Biochemist: The target is a DUF7660 domain-containing protein from Nonomuraea: MNLYQQADQVVTRQDLARLIAAMAEAAESPESSNWENITLPQFLEALAAWTDGMDGYFRNQGMAEPEQPSWWLIAQMLTAATIYE

The starting binder is a nanobody: DVQLVESGGGLVQAGGSLRLSCAASGFTFIAGFMYWGRQAPGKGREWVSGILLNDGSTAYASSVKGRFTISRDNAKNTLYLQMNNLKPEDTALYYCVKVISFVLPLLYGGDEYSYWGQGTQVTVSS

Predicted starting complex, target first:
């Protein structure tokens, strides 16, 4: 199961912690990763941009943006930041 | 092994009602995004209604809002679509989808980031 499938299954804080640990390990092996954003500044910039604009992606899926953050939403934000530009 | 099996389709007169079921297996019905889509003969796929399993939030295409209701039974791992006041333009193959990755379609696109049911036919006669 890849990181993006794992993120979709995040329900608890512990699930999120396991995802983040797996992301940290994936970041140590950039040749085995399909990440677009491989430096800390690139990742944070992508995370900020996704967080600011993710409402558009929810609408494209036919969803209302969640009113409250959830562990699932945080998991989506973190994994999107690896590839979003 | 994720499997999605739709049922409940059939022939119904305009103004009638049907309830579709999507029996799911191979994943826990507590997280992720699922939706109903439909495809009319000779037309592209149309998104109908979706639900985020995490908190139960729902959304509907404007063409079905007020007539269709998406719901679920977590104990039975089953997604439902209650269709009321059916119209001939609702005639389509209805299918359910479990999204594997919410964000990967941004990069790669395509259906391989979701599991798809085979669909159940709904035919609405005038």
């Amino acid at each position: 199961m890849n990181l993006y499938q794992q993120a979709d299954q995040v329900v608890t804080r512990q699930d999120l912690a396991r995802l983040i640990a797996a992301m940290a390990e994936a970041a140590e092996s950039p040749e085995s990763s399909n990440w677009e954003n491989i430096t800390l500044p690139q990742f944070l910039e992508a995370l900020a941009a996704w967080t600011d604009g993710m409402d558009g992606y929810f609408r494209n899926q036919g969803m209302a943006e969640p009113e409250q953050p959830s562990w699932w939403l945080i998991a989506q934000m973190l994994t999107a930041a690896t590839i979003y530009e | 092994d994720v499997q999605l099996v739709e049922s409940g389709g059939g022939l119904v007169q305009a103004g009638g009602s049907l309830r579709l079921s999507c029996a799911a297996s191979g994943f826990t019905f507590i997280a992720g995004f699922m939706y109903w889509g439909r495809q009319a003969p000779g037309k592209g796929r149309e998104w109908v209604s979706g639900i985020l399993l995490n908190d139960g939030s729902t959304a509907y295409a404007s063409s079905v809002k007020g007539r269709f209701t998406i719901s679920r039974d977590n104990a039975k791992n089953t997604l439902y679509l209650q269709m009321n006041n059916l119209k001939p333009e609702d005639t389509a193959l209805y299918y359910c989808v479990k999204v594997i990755s919410f964000v990967l379609p941004l990069l790669y696109g395509g259906d391989e980031y979701s599991y798809w049911g085979q669909g159940t036919q709904v035919t609405v006669s005038s």

With residues numbered sequentially along each chain, not by an antibody scheme, where do they meet?

Structural biologist: At a mostly helical site. The nanobody's CDR3 lies against target Y4, W50, Y57, F58, W72 and I83. CDR1 reaches target Q9, V11 and M63, while CDR2 meets target M63 and W72. All structures and effects on binding here are computed, not measured.

Biochemist: Say whether changing the binder by F33L and S57D raises binding.

Structural biologist: It is predicted to, and this variant becomes the parent sequence. In CDR1, F33 contacts target M63, whereas the smaller leucine reaches both M63 and W72. In CDR2, S57 has no steady partner, but aspartate hydrogen-bonds to the backbone of target E67, despite the nearby like charge. Either change could account for the gain.

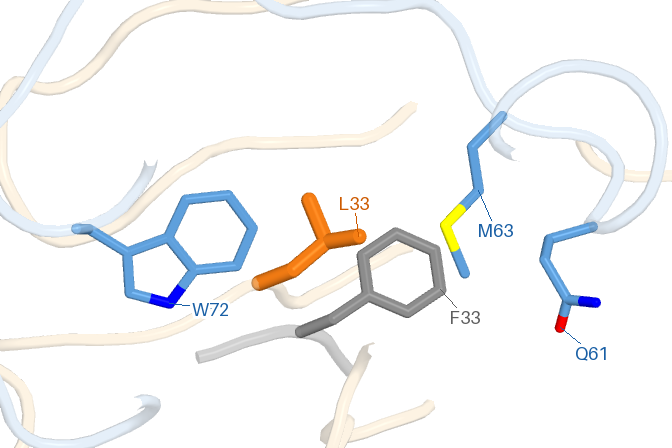
Binder F33L beside target Q61, M63 and W72, with the old side chain gray, the new one orange and target residues blue. Here and below, any dashes link polar atoms that lie close in one sampled model; the description keeps to bonds found in a majority of the models.

Biochemist: Does the variant with L52N and P105L bind less well than that parent sequence?

Structural biologist: No, it is predicted to bind far better, so both changes carry forward. In CDR2, L52 rests on target W72, while the polar asparagine only brushes target F58, M63 and P66. In CDR3, proline grazes target Y57 and Q61, and leucine just Q61. The binder shifts, bringing its L33 against target Q61 and its V103 against target W50. Removing proline's backbone constraint may help the loop settle, though neither change is isolated.

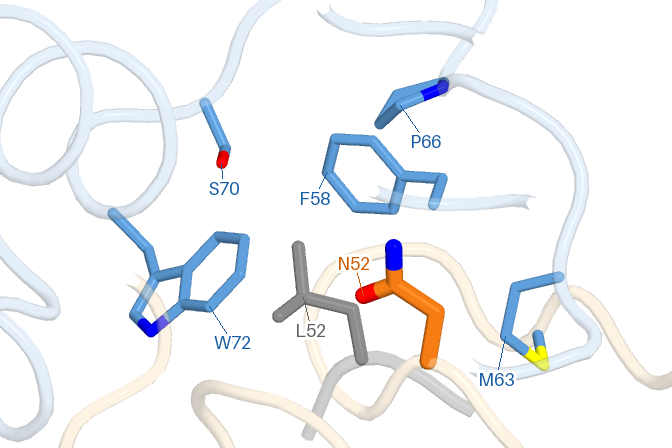
Binder L52N with target F58, M63, P66, S70 and W72.

Biochemist: Are D55N and F102H expected to increase affinity?

Structural biologist: No, a large decrease is expected. Binder F102 nestles among target Y57, F58, Q61, W72 and Q76. Histidine keeps only W72 of these and hydrogen-bonds to target D8, which suggests that a smaller, more polar ring suits this aromatic patch poorly. D55N, in CDR2, also loses a glancing contact with target P66.

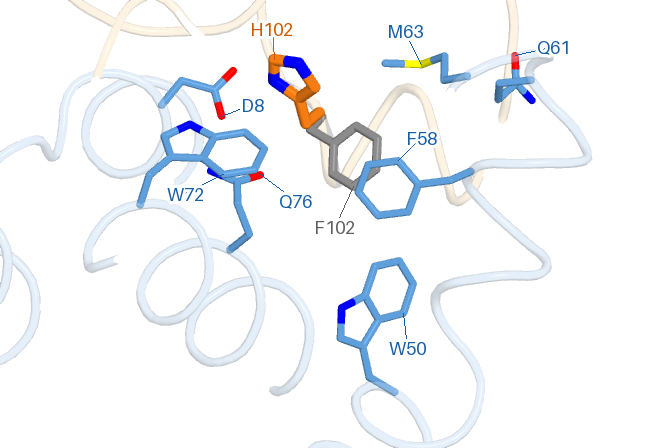
Binder F102H amid target D8, W50, F58, Q61, W72 and Q76.

Biochemist: Would the variant with L33Y and V99H bind more weakly than the parent sequence, or more strongly?

Structural biologist: More weakly, by the prediction. Position 33 trades target Q61 for M63, and position 99 in CDR3 stays at the fringe, near target D8. Binder F102 also loses target Y57, so the bulkier rings may be nudging CDR3 out of place.

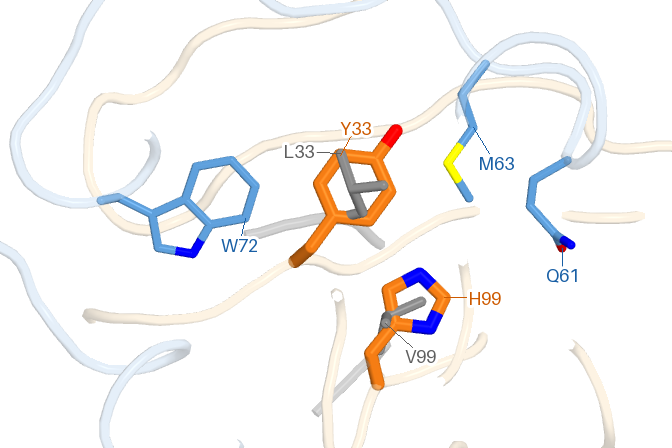
Binder L33Y and V99H with target Q61, M63 and W72.

Biochemist: I'm tempted to drop L33I with L105S. Would I miss a better binder?

Structural biologist: No, predicted binding declines. Isoleucine at 33 meets target W72 instead of Q61, while serine at 105 skims target Q61 much as leucine does. Branching nearer the backbone may fit position 33 less well, but the serine could also contribute.

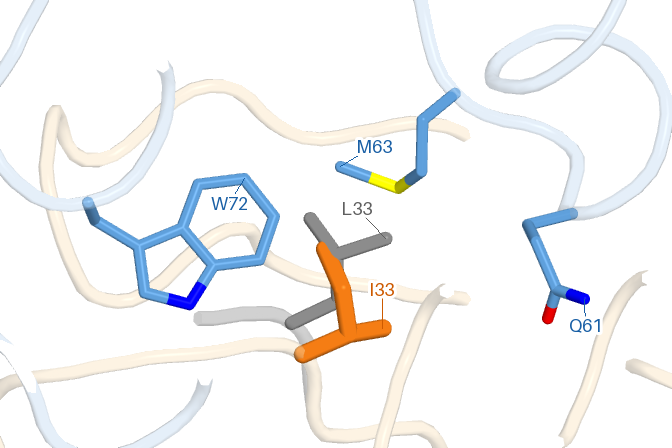
Binder L33I beside target Q61, M63 and W72.

Biochemist: Do N52L and D57N make a better or a worse binder?

Structural biologist: A worse one, as modelled. Restoring leucine at 52 restores its contact with target W72, and residue 57 still lies loosely by target M63 and A64. However, binder L33 loses target Q61 and binder F102 loses target Y57. A local hydrophobic gain may come at the expense of the wider fit.

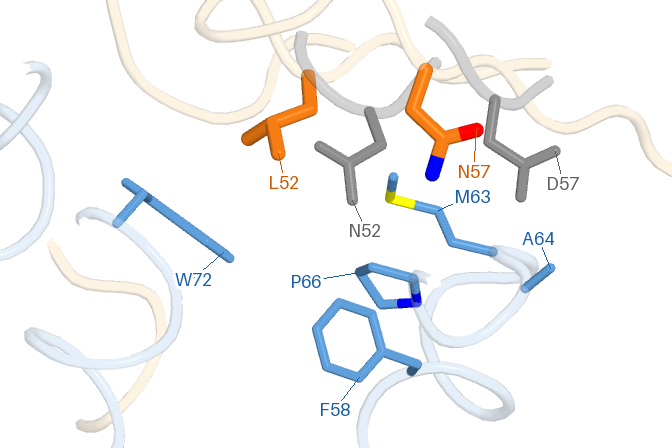
Binder N52L and D57N with target F58, M63, A64, P66 and W72.

Biochemist: Tell me whether K98Q with V103H raises binding.

Structural biologist: It doesn't; predicted binding falls sharply. In the parent sequence's CDR3, K98 forms a salt bridge with target D8, and V103 sits among target Y4, W50, Q76, A80 and I83. The variant cannot be placed reliably, so its contacts are unknown. Removing the charge and crowding a polar ring into a largely hydrophobic spot are both plausible causes.

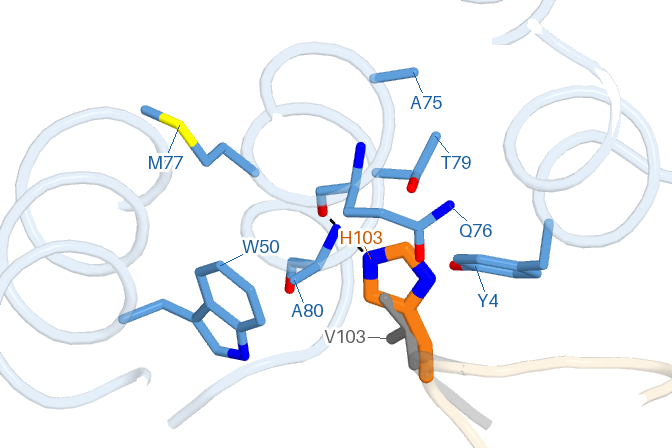
Binder V103H with target Y4, W50, Q76, T79 and A80.

Biochemist: Does the variant with S101D and L104M bind less well than the parent sequence?

Structural biologist: Yes, far less well in the prediction. Binder S101 lightly touches target Y4, Q5 and D8, and aspartate keeps only Y4, perhaps because D8 repels it. Methionine at 104 lies on target Y4 as leucine does, although it is more flexible. Binder F102 also parts from target Y57.

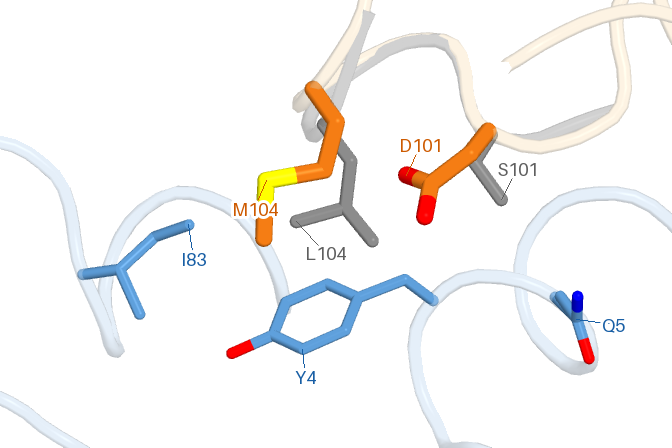
Binder L104M and S101D with target Y4, Q5 and I83.

Biochemist: Should I expect higher affinity from T28F and K98H?

Structural biologist: No, expect a large drop. Histidine is shorter than lysine and mostly neutral, and the salt bridge to target D8 disappears. In CDR1, T28 grazes target V11, but phenylalanine finds no steady partner, and binder I30 loses V11 too. The missing salt bridge is a likely contributor, without being isolated.

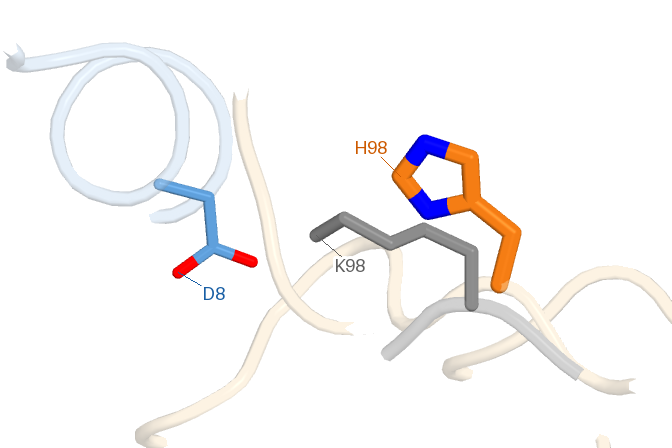
Binder K98H with target D8.

Biochemist: Would G32D with L104S weaken binding or strengthen it?

Structural biologist: Weaken it greatly, according to the prediction, which yields no dependable arrangement of the complex. Binder G32, in CDR1, lies close to target D8 and W72, so aspartate would add bulk and a negative charge near another acid. Serine at 104 would remove the hydrophobic surface that covers target Y4.

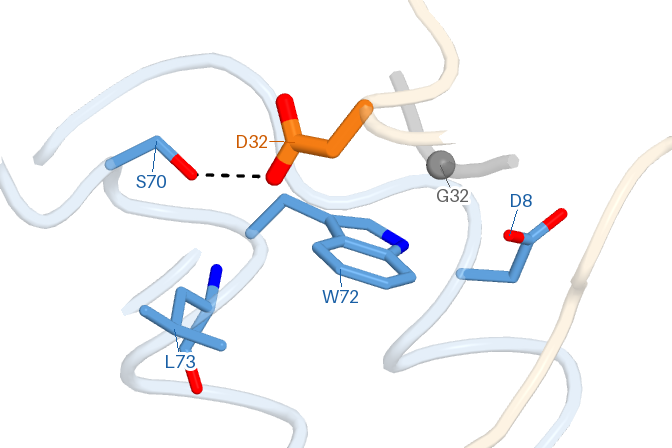
Binder G32D with target D8, S70, W72 and L73.

Biochemist: If I leave out L104I with L106Y, am I overlooking a better binder?

Structural biologist: No, computed binding declines steeply. Residue 104 still meets target Y4, and residue 106, also in CDR3, keeps target W50 and Y57 while adding N60. These contacts don't explain the decline, and touching more of the target evidently guarantees nothing.

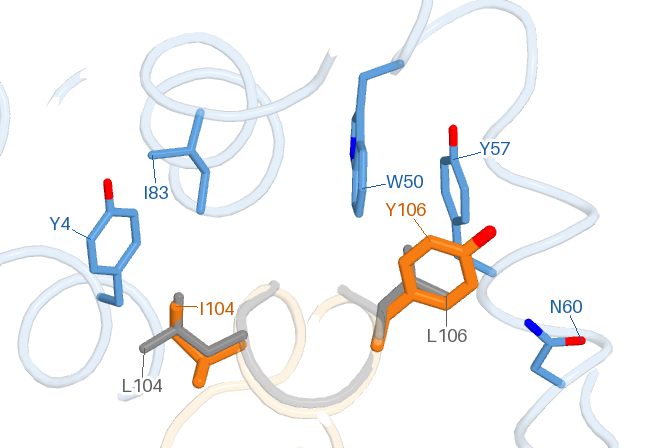
Binder L106Y and L104I with target Y4, W50, Y57, N60 and I83.

Biochemist: Is the binder better or worse with G32I and N54L?

Structural biologist: Far worse, as predicted, with no trustworthy placement on the target. In the parent sequence, N54 of CDR2 lies against target S70 and W72, and G32 just reaches target D8 and W72. Isoleucine may not fit where glycine does, and leucine at 54 gives up a polar amide beside the target's serine.

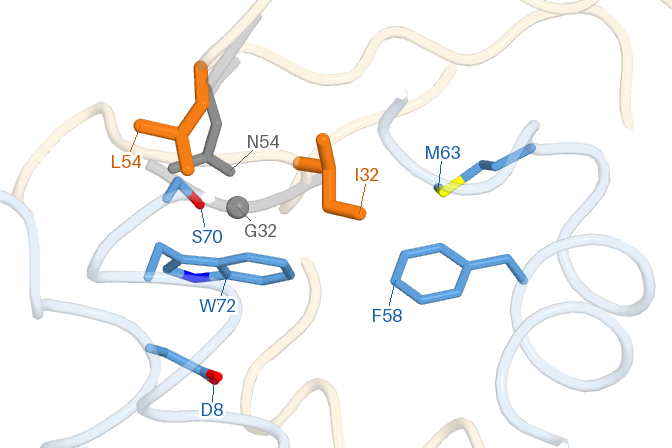
Binder N54L and G32I with target D8, F58, M63, S70 and W72.

Biochemist: Say whether N54S with D57T raises binding.

Structural biologist: It doesn't; it lowers predicted binding. The shorter serine keeps target W72 but not S70, and threonine loses aspartate's light contacts with target M63 and A64. Binder F102 and V103 also lose target Y57 and W50, respectively, suggesting that CDR2 influences how CDR3 sits.

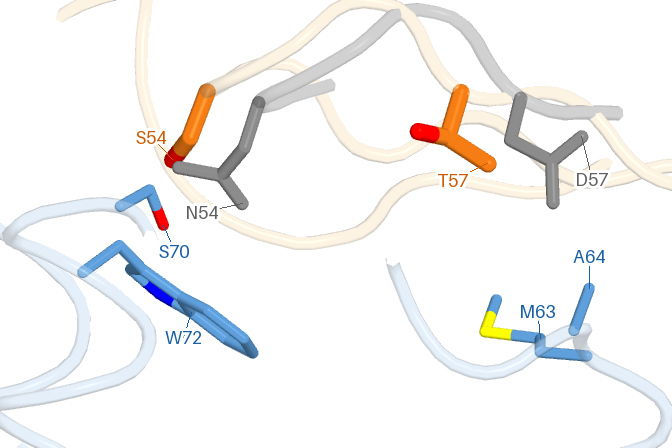
Binder N54S and D57T with target M63, A64, S70 and W72.

Biochemist: Does the variant with I51Q and S101R bind less well than the parent sequence?

Structural biologist: Yes, much less well, as modelled. Arginine lies against target Y4, which serine only brushes, while I51Q in CDR2 gives up a faint contact with target M63. Binder L33 moves from target Q61 to M63, and binder F102 loses target Y57. Accommodating the long arginine, or replacing the hydrophobic isoleucine, may disturb the loops.

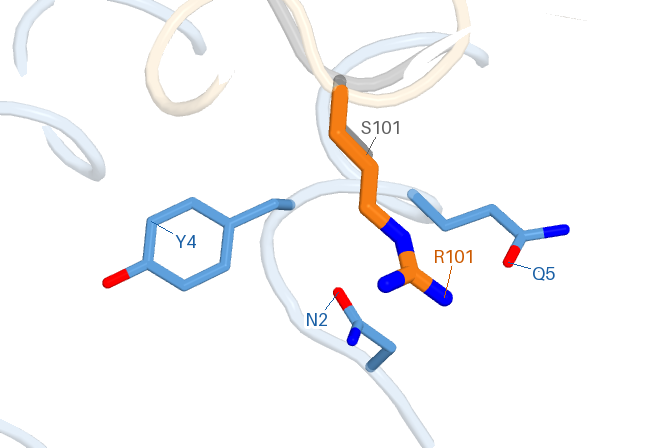
Binder S101R with target N2, Y4 and Q5.

Biochemist: Are G50N and I100S expected to increase affinity?

Structural biologist: No, a decrease is expected. G50N, in CDR2, loses a slight touch on target M63. I100S, in CDR3, stays near target Q5 and D8 but leaves Y4. The salt bridge between binder K98 and target D8 also goes, so these marginal positions may matter by supporting other residues.

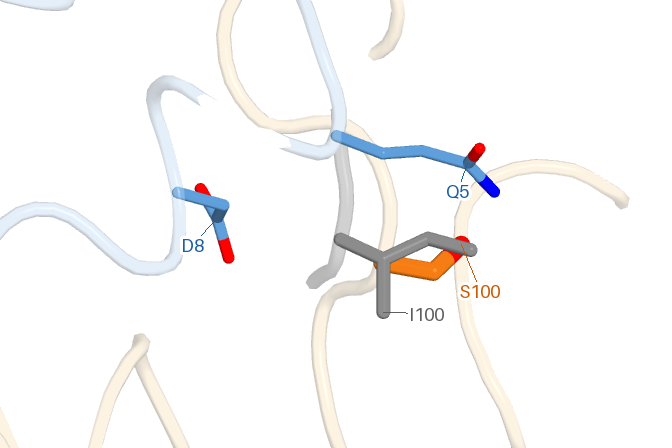
Binder I100S with target Q5 and D8.

Biochemist: Would the variant with G32D and I51R bind more weakly or more strongly?

Structural biologist: Much more weakly, the prediction says. Binder G32 grazes target D8 and W72, and binder I51 grazes target M63, but neither replacement holds a steady contact. The binder shifts, separating its K98 from target D8 and its I30 from target V11. That fits a need for glycine at 32, though each replacement there comes with a second change.

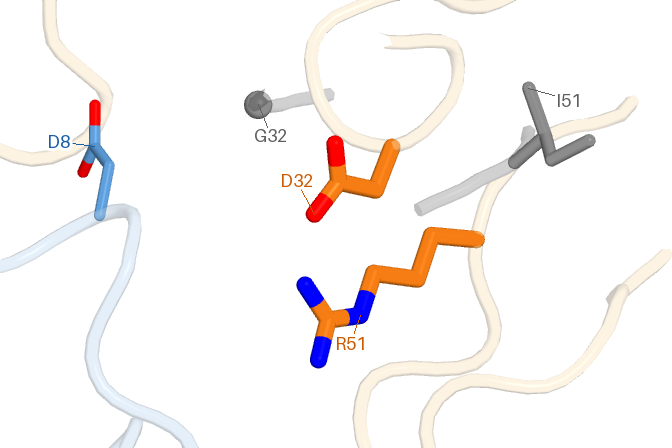
Binder G32D and I51R with target D8, the old binder overlaid on the new pose.

Biochemist: Suppose I drop T28A with L106S. Would I miss a better binder?

Structural biologist: Yes, keep it; it is predicted to bind far better and becomes the parent sequence. Alanine at 28 retains threonine's light contact with target V11 and also brushes Q9. Serine at 106 meets target W50 and Y57, as leucine does. Meanwhile binder L33 gains target F58 and M63, and binder L107 gains target W50. Less bulk at one or both positions may let the surrounding residues settle closer.

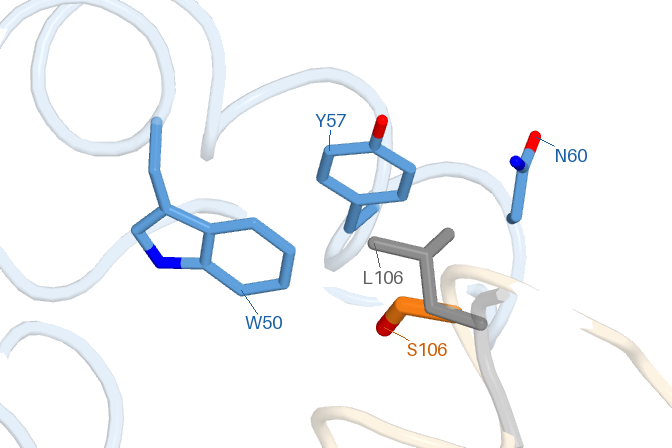
Binder L106S with target W50, Y57 and N60.

Biochemist: Do A28T and D55G turn that parent sequence into a better or a worse binder?

Structural biologist: A worse one, by the computation. Either residue at 28 skims target Q9 and V11, while glycine at 55 loses the faint contact with target P66. Binder L33 also leaves target F58. The restored threonine or a more flexible CDR2 could be responsible.

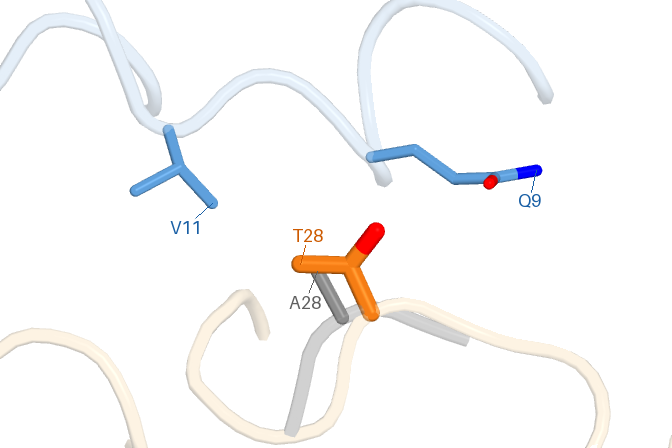
Binder A28T with target Q9 and V11.

Biochemist: Tell me whether L104V with S106L raises binding.

Structural biologist: It doesn't; predicted binding drops a long way. Valine at 104 still meets target Y4, and leucine at 106 adds target Q61 to W50 and Y57. Yet binder L33 loses target F58 and Q61, and binder F102 loses target W50. This fits the idea that bulk at 106 hinders packing elsewhere, although shortening residue 104 may also matter.

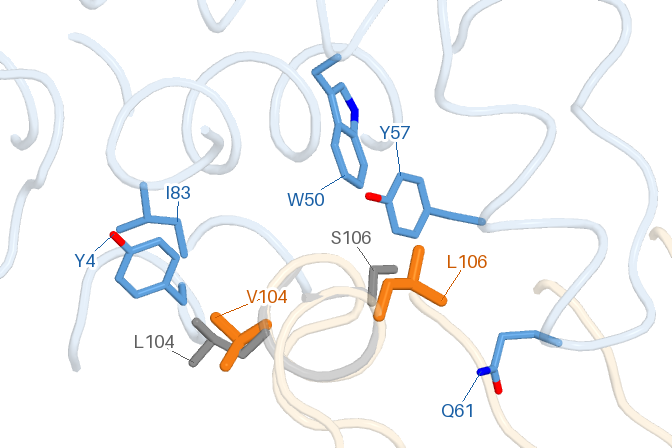
Binder S106L and L104V with target Y4, W50, Y57, Q61 and I83.

Biochemist: Which sequence is best overall?

Structural biologist: The one carrying T28A, F33L, L52N, S57D, P105L and L106S: DVQLVESGGGLVQAGGSLRLSCAASGFAFIAGLMYWGRQAPGKGREWVSGINLNDGDTAYASSVKGRFTISRDNAKNTLYLQMNNLKPEDTALYYCVKVISFVLLSLYGGDEYSYWGQGTQVTVSS

It is predicted to bind far better than the starting nanobody, and its interface is modelled with confidence.

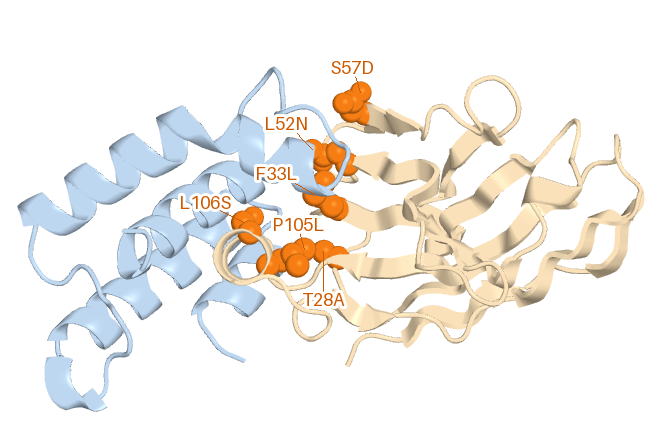
The whole final complex, with the target pale blue, the binder pale orange and side chains that differ from the start as orange spheres.

Biochemist: So what does this target want from a binder?

Structural biologist: The predictions favor a largely hydrophobic CDR3 fitted to the target's aromatic surface. That means phenylalanine at 102 against target W50, Y57, F58 and W72, a compact valine at 103 among target Y4, W50, A80 and I83, and leucine at 104 on target Y4. Binder L107 and Y108 cover target I83, binder L105 meets target Q61, and a positive lysine at 98 pairs with target D8.

Around that core, they favor binder I30 on target V11, leucine at 33 against target F58, Q61 and M63, and binder N54 on target W72, with framework W47 hydrogen-bonding to the backbone of target Q61. They also prefer glycine at 32, asparagine at 52, aspartates at 55 and 57, and small residues at 28 and 106.

They disfavor variants that remove the charge at 98, put histidine at 102 or 103, add charge at 101, replace L104, or add bulk at 32 or 106. Because the changes come in pairs, each preference for a single position remains an inference.